Biochemist: The target is a GGDEF domain-containing protein from Tepidibacter thalassicus.

Target sequence: MSNNTDITLSASIAFMKNKEAIMNVFKKADEGLKKAKEEGKNGIVIFDRFIKWEDFNEIFDLGEYIYKNLQNQTYSQSFIYRLLSYTNMVEEYVNSNYEDVSKLLYISKFNYDIYRNLIPKIANKLGIKNYKKDEEIIFKQEEISKLKKYFDNIPDENSFIYKYMKIALNYAVRKNRGGE

Starting minibinder: MIINVDLDFAGRRIPIEIDLDQDKAQFREDNIDISYFVFPDGKIIIILLDWDTEEGAVVVFQYDQ

Structure prediction before any mutation:
């Protein structure tokens, strides 16, 4: 290896052969992460893409968070599949060199989904009967704010939602079904 | 600085106040969800969706100061 700072060391490589193997990809990546931390490396390759360790940790942490909310039924499986459909719209927008602007409608579709499907569940958990008066409190709940961080913005080719969101969503759905 | 944009959407004329000092905003007019995004280069993206009919529009324009 040269001493050039433009060269990035990879710890291990895990390849997903199909969408049904996504848990195996995370498992192999987790094993590679442990090995890379022992060797002082700064990233991993998944799906033929280099992922910095901070990005991998974010993907895993988000996937685990979504899984937790699937387990406690705050997020339904159908909600997660709709989030996946929104990521398809993100890809269409970015891959069109930002010309297919109609695909940005995913932002408002996401907000509708939150308002119609998620807010009532969170309000019920909090014992809030008139959630229109306490809307600010409900929207600050982590189950909403954590998703809005990714979905409530105009994306580009560097955005997490474009690069990694599908991985986190698929991880959570696969884990929730009891598969590895 | 606030600018005003009138949009024809879903058979209605919708006046939108855009605060150029904010990078984004979201609000609703009845069932119509309205979001706008302001970019440093003066590009503005407005996203409208009628939550009842699912009729939607995205408006992109450039504001030059």

Structural biologist: All the structures and outcomes here are computed predictions, with no measured affinities behind them.

Biochemist: What does W51Y do in the binder's loop?

Structural biologist: It is predicted to destabilize the complex. The binder's Trp51 hydrogen-bonds to the target's Ser108 and lies against Asn111, Tyr112 and Tyr115. The smaller tyrosine keeps only Tyr112, so lost coverage of this helix probably explains the result. The starting design stays.

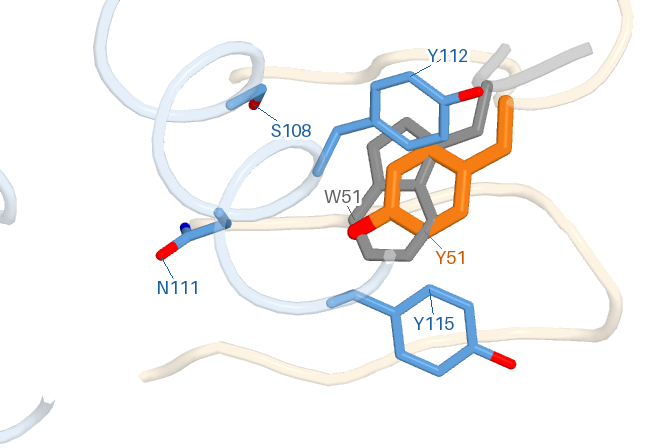
W51Y beside the target's Ser108, Asn111, Tyr112 and Tyr115, with the old side chain gray, the new one orange and target residues blue. These views use one predicted model apiece and draw its polar contacts as dashes; a bond that most other predictions lack is treated as absent in the text.

Biochemist: What about A57E, on strand 6?

Structural biologist: Predicted affinity increases greatly, making this the best design so far. Alanine and glutamate both merely graze the target's Leu105, so the contacts don't explain the gain. Glu57 is carried forward.

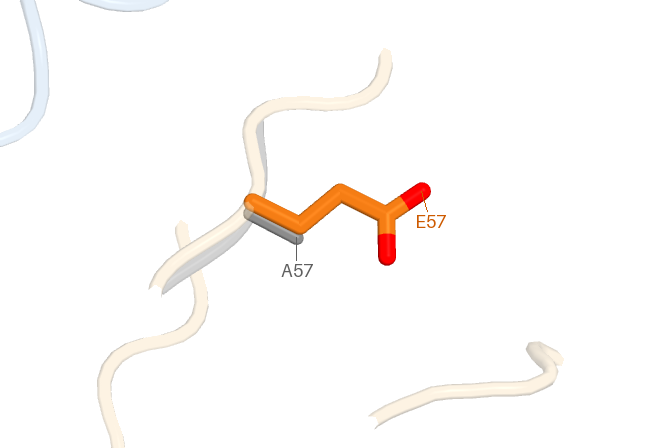
A57E, with no target residue near enough to draw.

Biochemist: Suppose L49F, on strand 5, is combined with W51Y.

Structural biologist: That variant ranks better, and both mutations are kept. Like leucine, the binder's Phe49 rests on the target's Ser108 and Lys109, but it also reaches Tyr112. Tyr51 covers Tyr112 and Tyr115, and the binder's Glu54 now packs against and hydrogen-bonds to Tyr112. This seems to outweigh the losses, which include hydrogen bonds from the binder's Trp51 and Asp33 to Ser108. Since W51Y alone was a loss in the starting design, Phe49 or the pairing is the likely source of the gain.

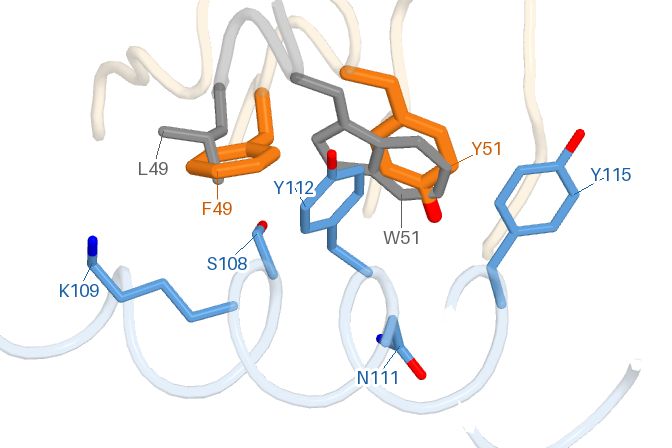
L49F and W51Y with the target's Ser108, Lys109, Asn111, Tyr112 and Tyr115.

Biochemist: How does E29V fare on strand 3?

Structural biologist: It ranks about level with the best design so far and isn't adopted. Neither side chain has a stable contact with the target, which may be why removing the charge matters so little.

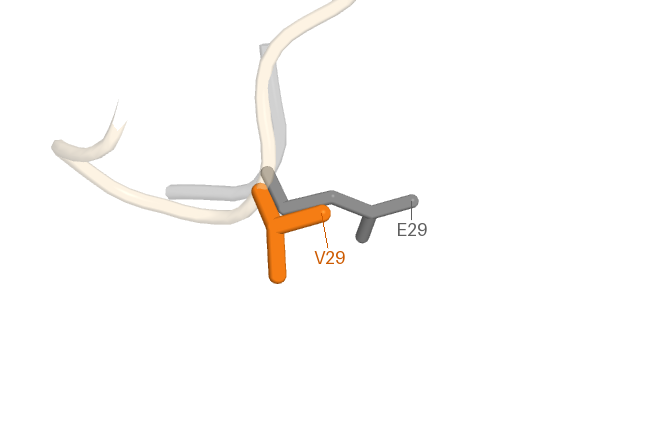
E29V, with no target residue within drawing range.

Biochemist: And D33S with F37P, both on strand 4?

Structural biologist: They bring a large predicted loss, and the binder sits in a different pose. Its Phe37 had packed against the target's Ile107, Asn153 and Ile154, while Asp33 brushed Ser108 and Asn111. Neither replacement holds a contact. Proline removes the aromatic ring and also lacks the backbone NH used in strand pairing, so it is a plausible cause, though the serine may contribute.

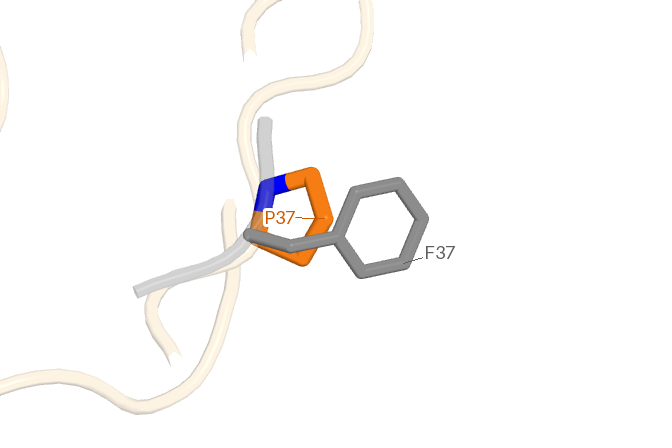
F37P, with the old binder laid onto the new pose and no target residue close enough to draw.

Biochemist: What happens with L7Y and R13K, on strands 1 and 2?

Structural biologist: Predicted affinity is essentially unchanged, and neither is retained. These binder positions make no lasting contact with the target before or after, which fits their tolerance.

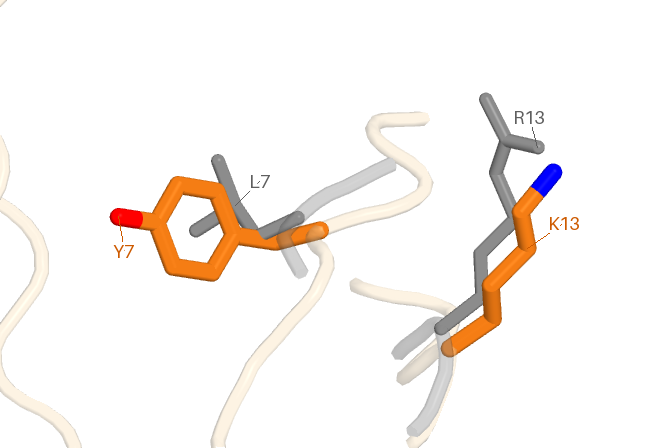
L7Y and R13K, with no target residue near enough to show.

Biochemist: Take Q26D on strand 3 with G56E on strand 6.

Structural biologist: By the model, this variant is far less likely to bind. The binder's Gln26 lightly touched the target's Asn111, Lys148 and Asp152, and aspartate puts a negative charge close to that same Asp152. Glu56 does better locally than glycine, packing on the target's Leu105 and forming a salt bridge with Lys109, but the binder's Phe49 loses its hold on that lysine. Repulsion and disturbed packing could each outweigh the new bridge.

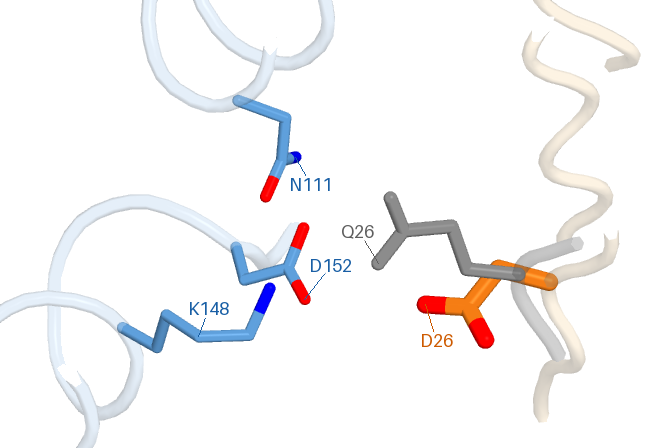
Q26D near the target's Asn111, Lys148 and Asp152.

Biochemist: What comes of F49Y together with Y51K?

Structural biologist: The pair ranks worse. The binder's Tyr49 keeps phenylalanine's contacts with the target's Ser108, Lys109 and Tyr112, but Lys51 holds only Tyr112 and gives up Tyr115. The binder's Glu54 loses its hydrogen bond to Tyr112, although Gln26 gains one to the target's Asp152. A flexible lysine may cover two tyrosines less well than a ring does, but the mutations aren't separated.

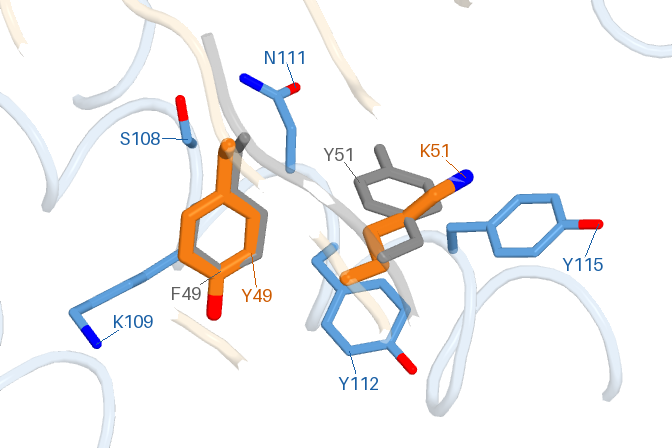
F49Y and Y51K against the target's Ser108, Lys109, Asn111, Tyr112 and Tyr115.

Biochemist: How about K24N on strand 3 with I47V on strand 5?

Structural biologist: Predicted affinity decreases sharply. The binder's Lys24 hydrogen-bonded to a target loop, at Asn153 and the backbone of Asp152, and asparagine appears too short to reach. Val47 trades isoleucine's packing on the target's Leu104 and Ile107 for Leu105 alone. A polar anchor and a hydrophobic contact suffer together, so either could be responsible.

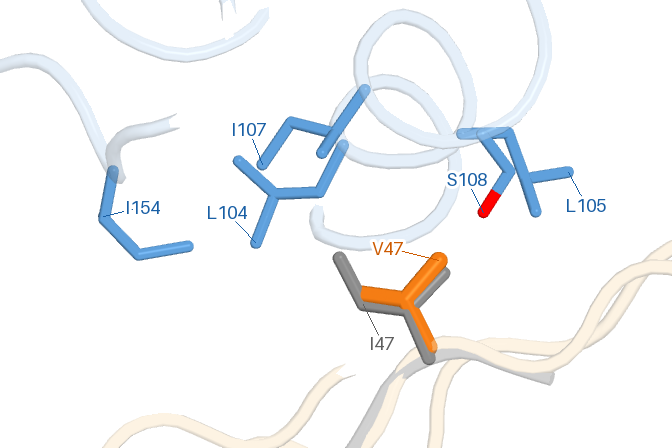
I47V among the target's Leu104, Leu105, Ile107, Ser108 and Ile154.

Biochemist: What if I47F is paired with Y51F?

Structural biologist: That is a predicted loss. The binder's Phe47 keeps the target's Leu104 and Ile107 and adds Ile154, while Phe51 still covers Tyr112 and Tyr115. Elsewhere, though, the binder's Lys24, Arg28 and Val58 lose their respective contacts with the target's Asn153, Tyr115 and Val101. The bulkier ring at 47 may shift the sheet, though the missing hydroxyl at 51 could also matter.

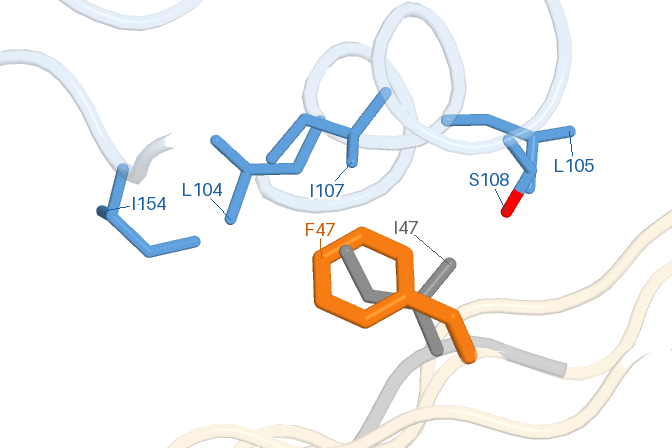
I47F beside the target's Leu104, Leu105, Ile107, Ser108 and Ile154.

Biochemist: And Q26N with F49A?

Structural biologist: They are predicted to destabilize the complex severely. The binder's Ala49 only skims the target's Ser108, abandoning Lys109 and Tyr112, and the binder's Glu54 lets go of Tyr112 too. Asn26 keeps just a faint touch on the target's Asn111. The binder's Phe37 picks up Asp152 on the target, apparently too little to compensate. Losing the ring at 49 looks like the larger change, though it isn't isolated.

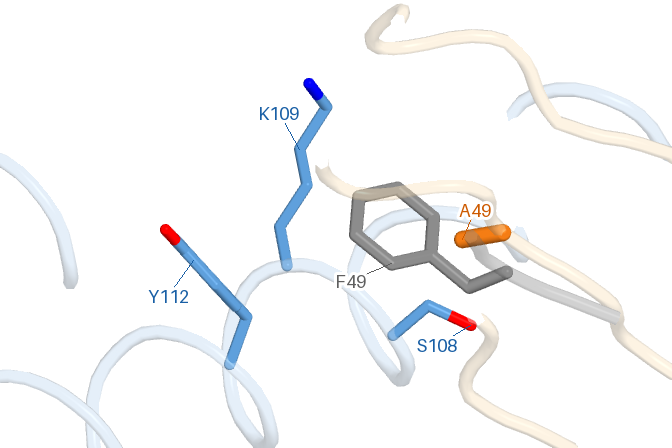
F49A facing the target's Ser108, Lys109 and Tyr112.

Biochemist: What does F49M do by itself?

Structural biologist: It ranks worse than the best design so far. Methionine reaches the same target residues, Ser108, Lys109 and Tyr112, and the binder even regains contacts from Asp33 to Ser108 and Ile47 to Leu105. The contacts alone don't account for the loss, but a rigid, flat ring may fit beside Tyr112 better than a flexible chain.

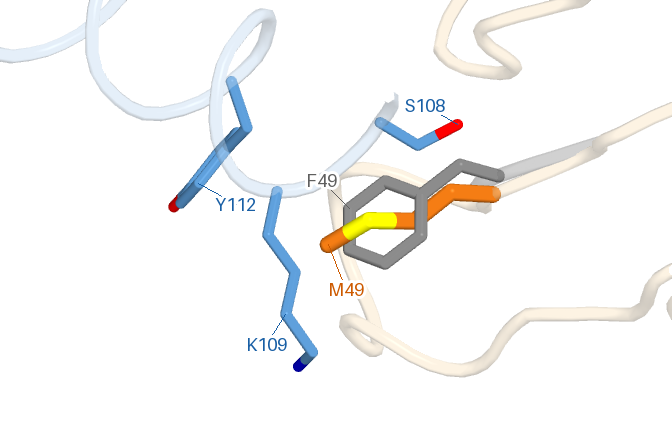
F49M with the target's Ser108, Lys109 and Tyr112.

Biochemist: How does E57W compare?

Structural biologist: Predicted affinity decreases, so the binder keeps Glu57. Tryptophan, too, has only a glancing contact with the target's Leu105. Glutamate ranks above both a small and a large nonpolar residue here, hinting that charge or polarity matters, although no direct partner explains it.

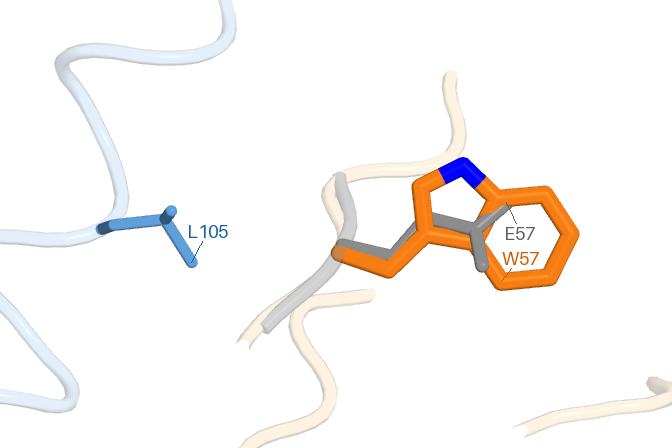
E57W near the target's Leu105.

Biochemist: What about F37M?

Structural biologist: The predicted loss is large. The binder's Phe37 spans the target's helical Ile107 and the loop residues Asn153 and Ile154, whereas methionine retains only Ile154. With just one mutation involved, this suggests that being hydrophobic is not enough and that the ring's breadth is needed to join helix and loop.

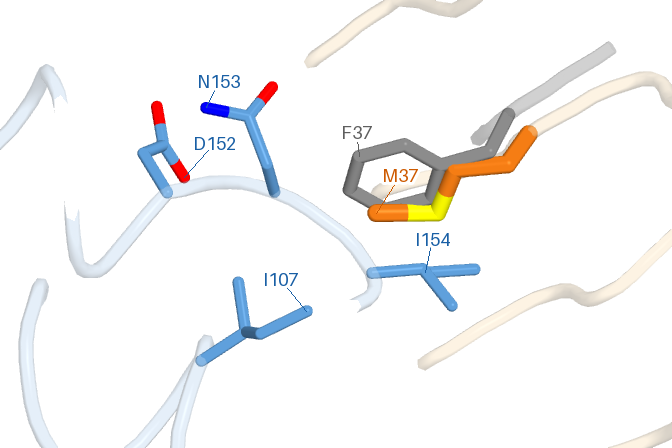
F37M beside the target's Ile107, Asp152, Asn153 and Ile154.

Biochemist: And F37K with I45V, on strand 5?

Structural biologist: That variant ranks far worse. The binder's Lys37 touches only the target's Ile154 and brings a charge to a largely nonpolar patch. Val45 keeps Ile154 but drops isoleucine's contact with Leu104. The binder's Lys24 also loses the target's Asp152 backbone, and Ile47 loses Ile107. Packing seems to loosen across the patch, with each mutation's share unknown.

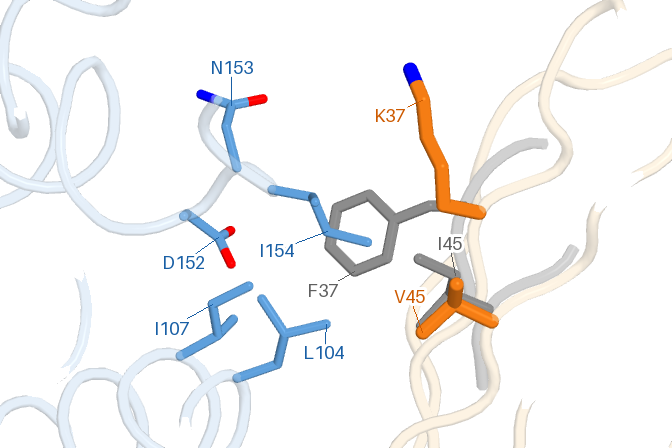
F37K and I45V with the target's Leu104, Ile107, Asp152, Asn153 and Ile154.

Biochemist: What of F37L with I45M?

Structural biologist: The model finds binding much less likely and cannot place the binder reliably, so there are no new contacts to interpret. The original side chains together covered the target's Leu104, Ile107, Asn153 and Ile154. Both replacements are hydrophobic, suggesting that shape matters here.

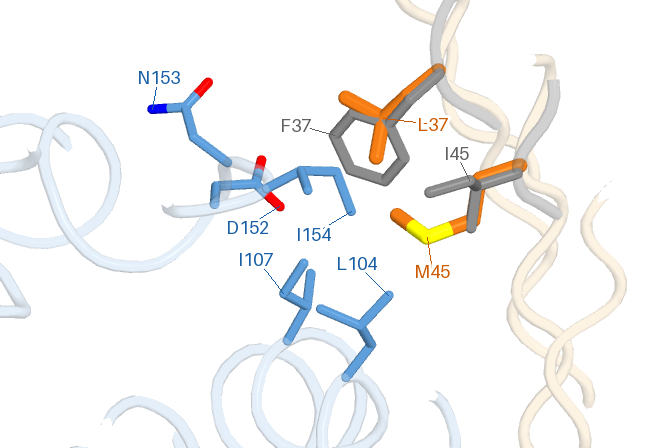
F37L and I45M laid onto the earlier design's pose, by the target's Leu104, Ile107, Asp152, Asn153 and Ile154.

Biochemist: What does R28K do on strand 3?

Structural biologist: Predicted affinity holds about steady, and the binder keeps Arg28. Arginine lies against the target's Tyr115, which lysine hardly touches. That packing apparently contributes little, or the conserved positive charge is enough.

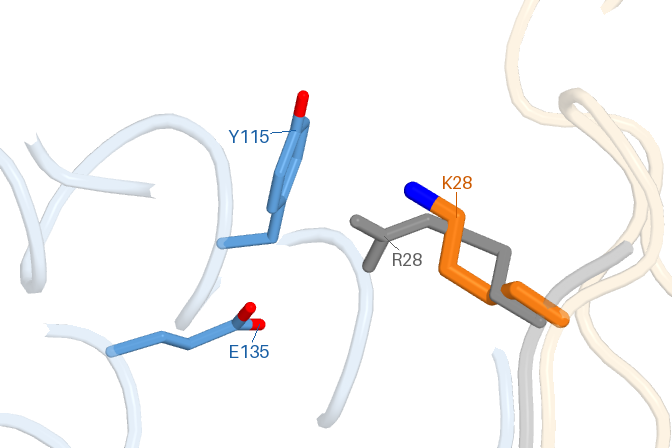
R28K near the target's Tyr115 and Glu135.

Biochemist: How about I14V on strand 2 with S35N on strand 4?

Structural biologist: They are predicted to stabilize the complex, and both are carried forward. Binder position 14 has no steady contact either way. Ser35 had none, but the longer Asn35 packs on the target's Ile107 and hydrogen-bonds to Ser108. The binder's Asp33 also gains hydrogen bonds to Ser108 and Asn111, and Lys24 forms a salt bridge with the target's Asp152. This network points to Asn35, though Val14 could help indirectly.

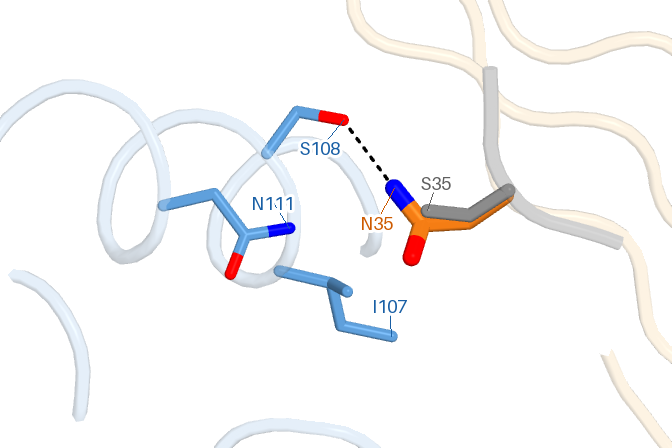
S35N with the target's Ile107, Ser108 and Asn111.

Biochemist: Which design comes out best overall?

Structural biologist: That one, carrying I14V, S35N, L49F, W51Y and A57E. It ranks far above the start, and its interface is predicted with confidence.

Final minibinder: MIINVDLDFAGRRVPIEIDLDQDKAQFREDNIDINYFVFPDGKIIIILFDYDTEEGEVVVFQYDQ

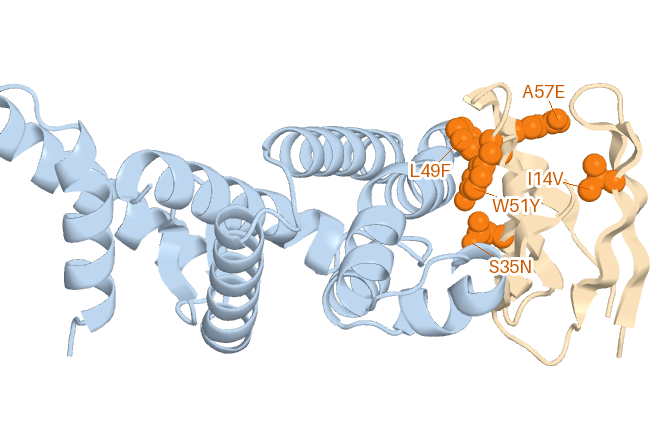
The whole final complex, with the target pale blue, the binder pale orange and side chains that differ from the start as orange spheres.

Biochemist: So what does this target want from a binder?

Structural biologist: The predictions favor a hydrophobic sheet face over the target's Val101, Leu104, Leu105, Ile107 and Ile154. The binder's Phe37 is the clearest requirement, supported by Ile45 and Ile47, with Phe39, Val58 and Val60 contributing untested contacts. Further along the helix, they favor the binder's Phe49 and Tyr51 as an aromatic pair around the target's Tyr112 and Tyr115, with Glu54 reaching Tyr112 and Arg116.

Polar binder residues complete the modelled fit: a long, positive Lys24 for the target's Asp152 and Asn153, and Asp33 and Asn35 for hydrogen bonds around Ser108. Glutamate is preferred at binder position 57, for unclear reasons, and 28 accepts arginine or lysine.

The predictions argue against losing the ring at binder position 37 or 49. Less certainly, since these changes came in pairs, they disfavor shortening 24, resizing 45 or 47, and placing a negative charge at 26, next to the target's Asp152.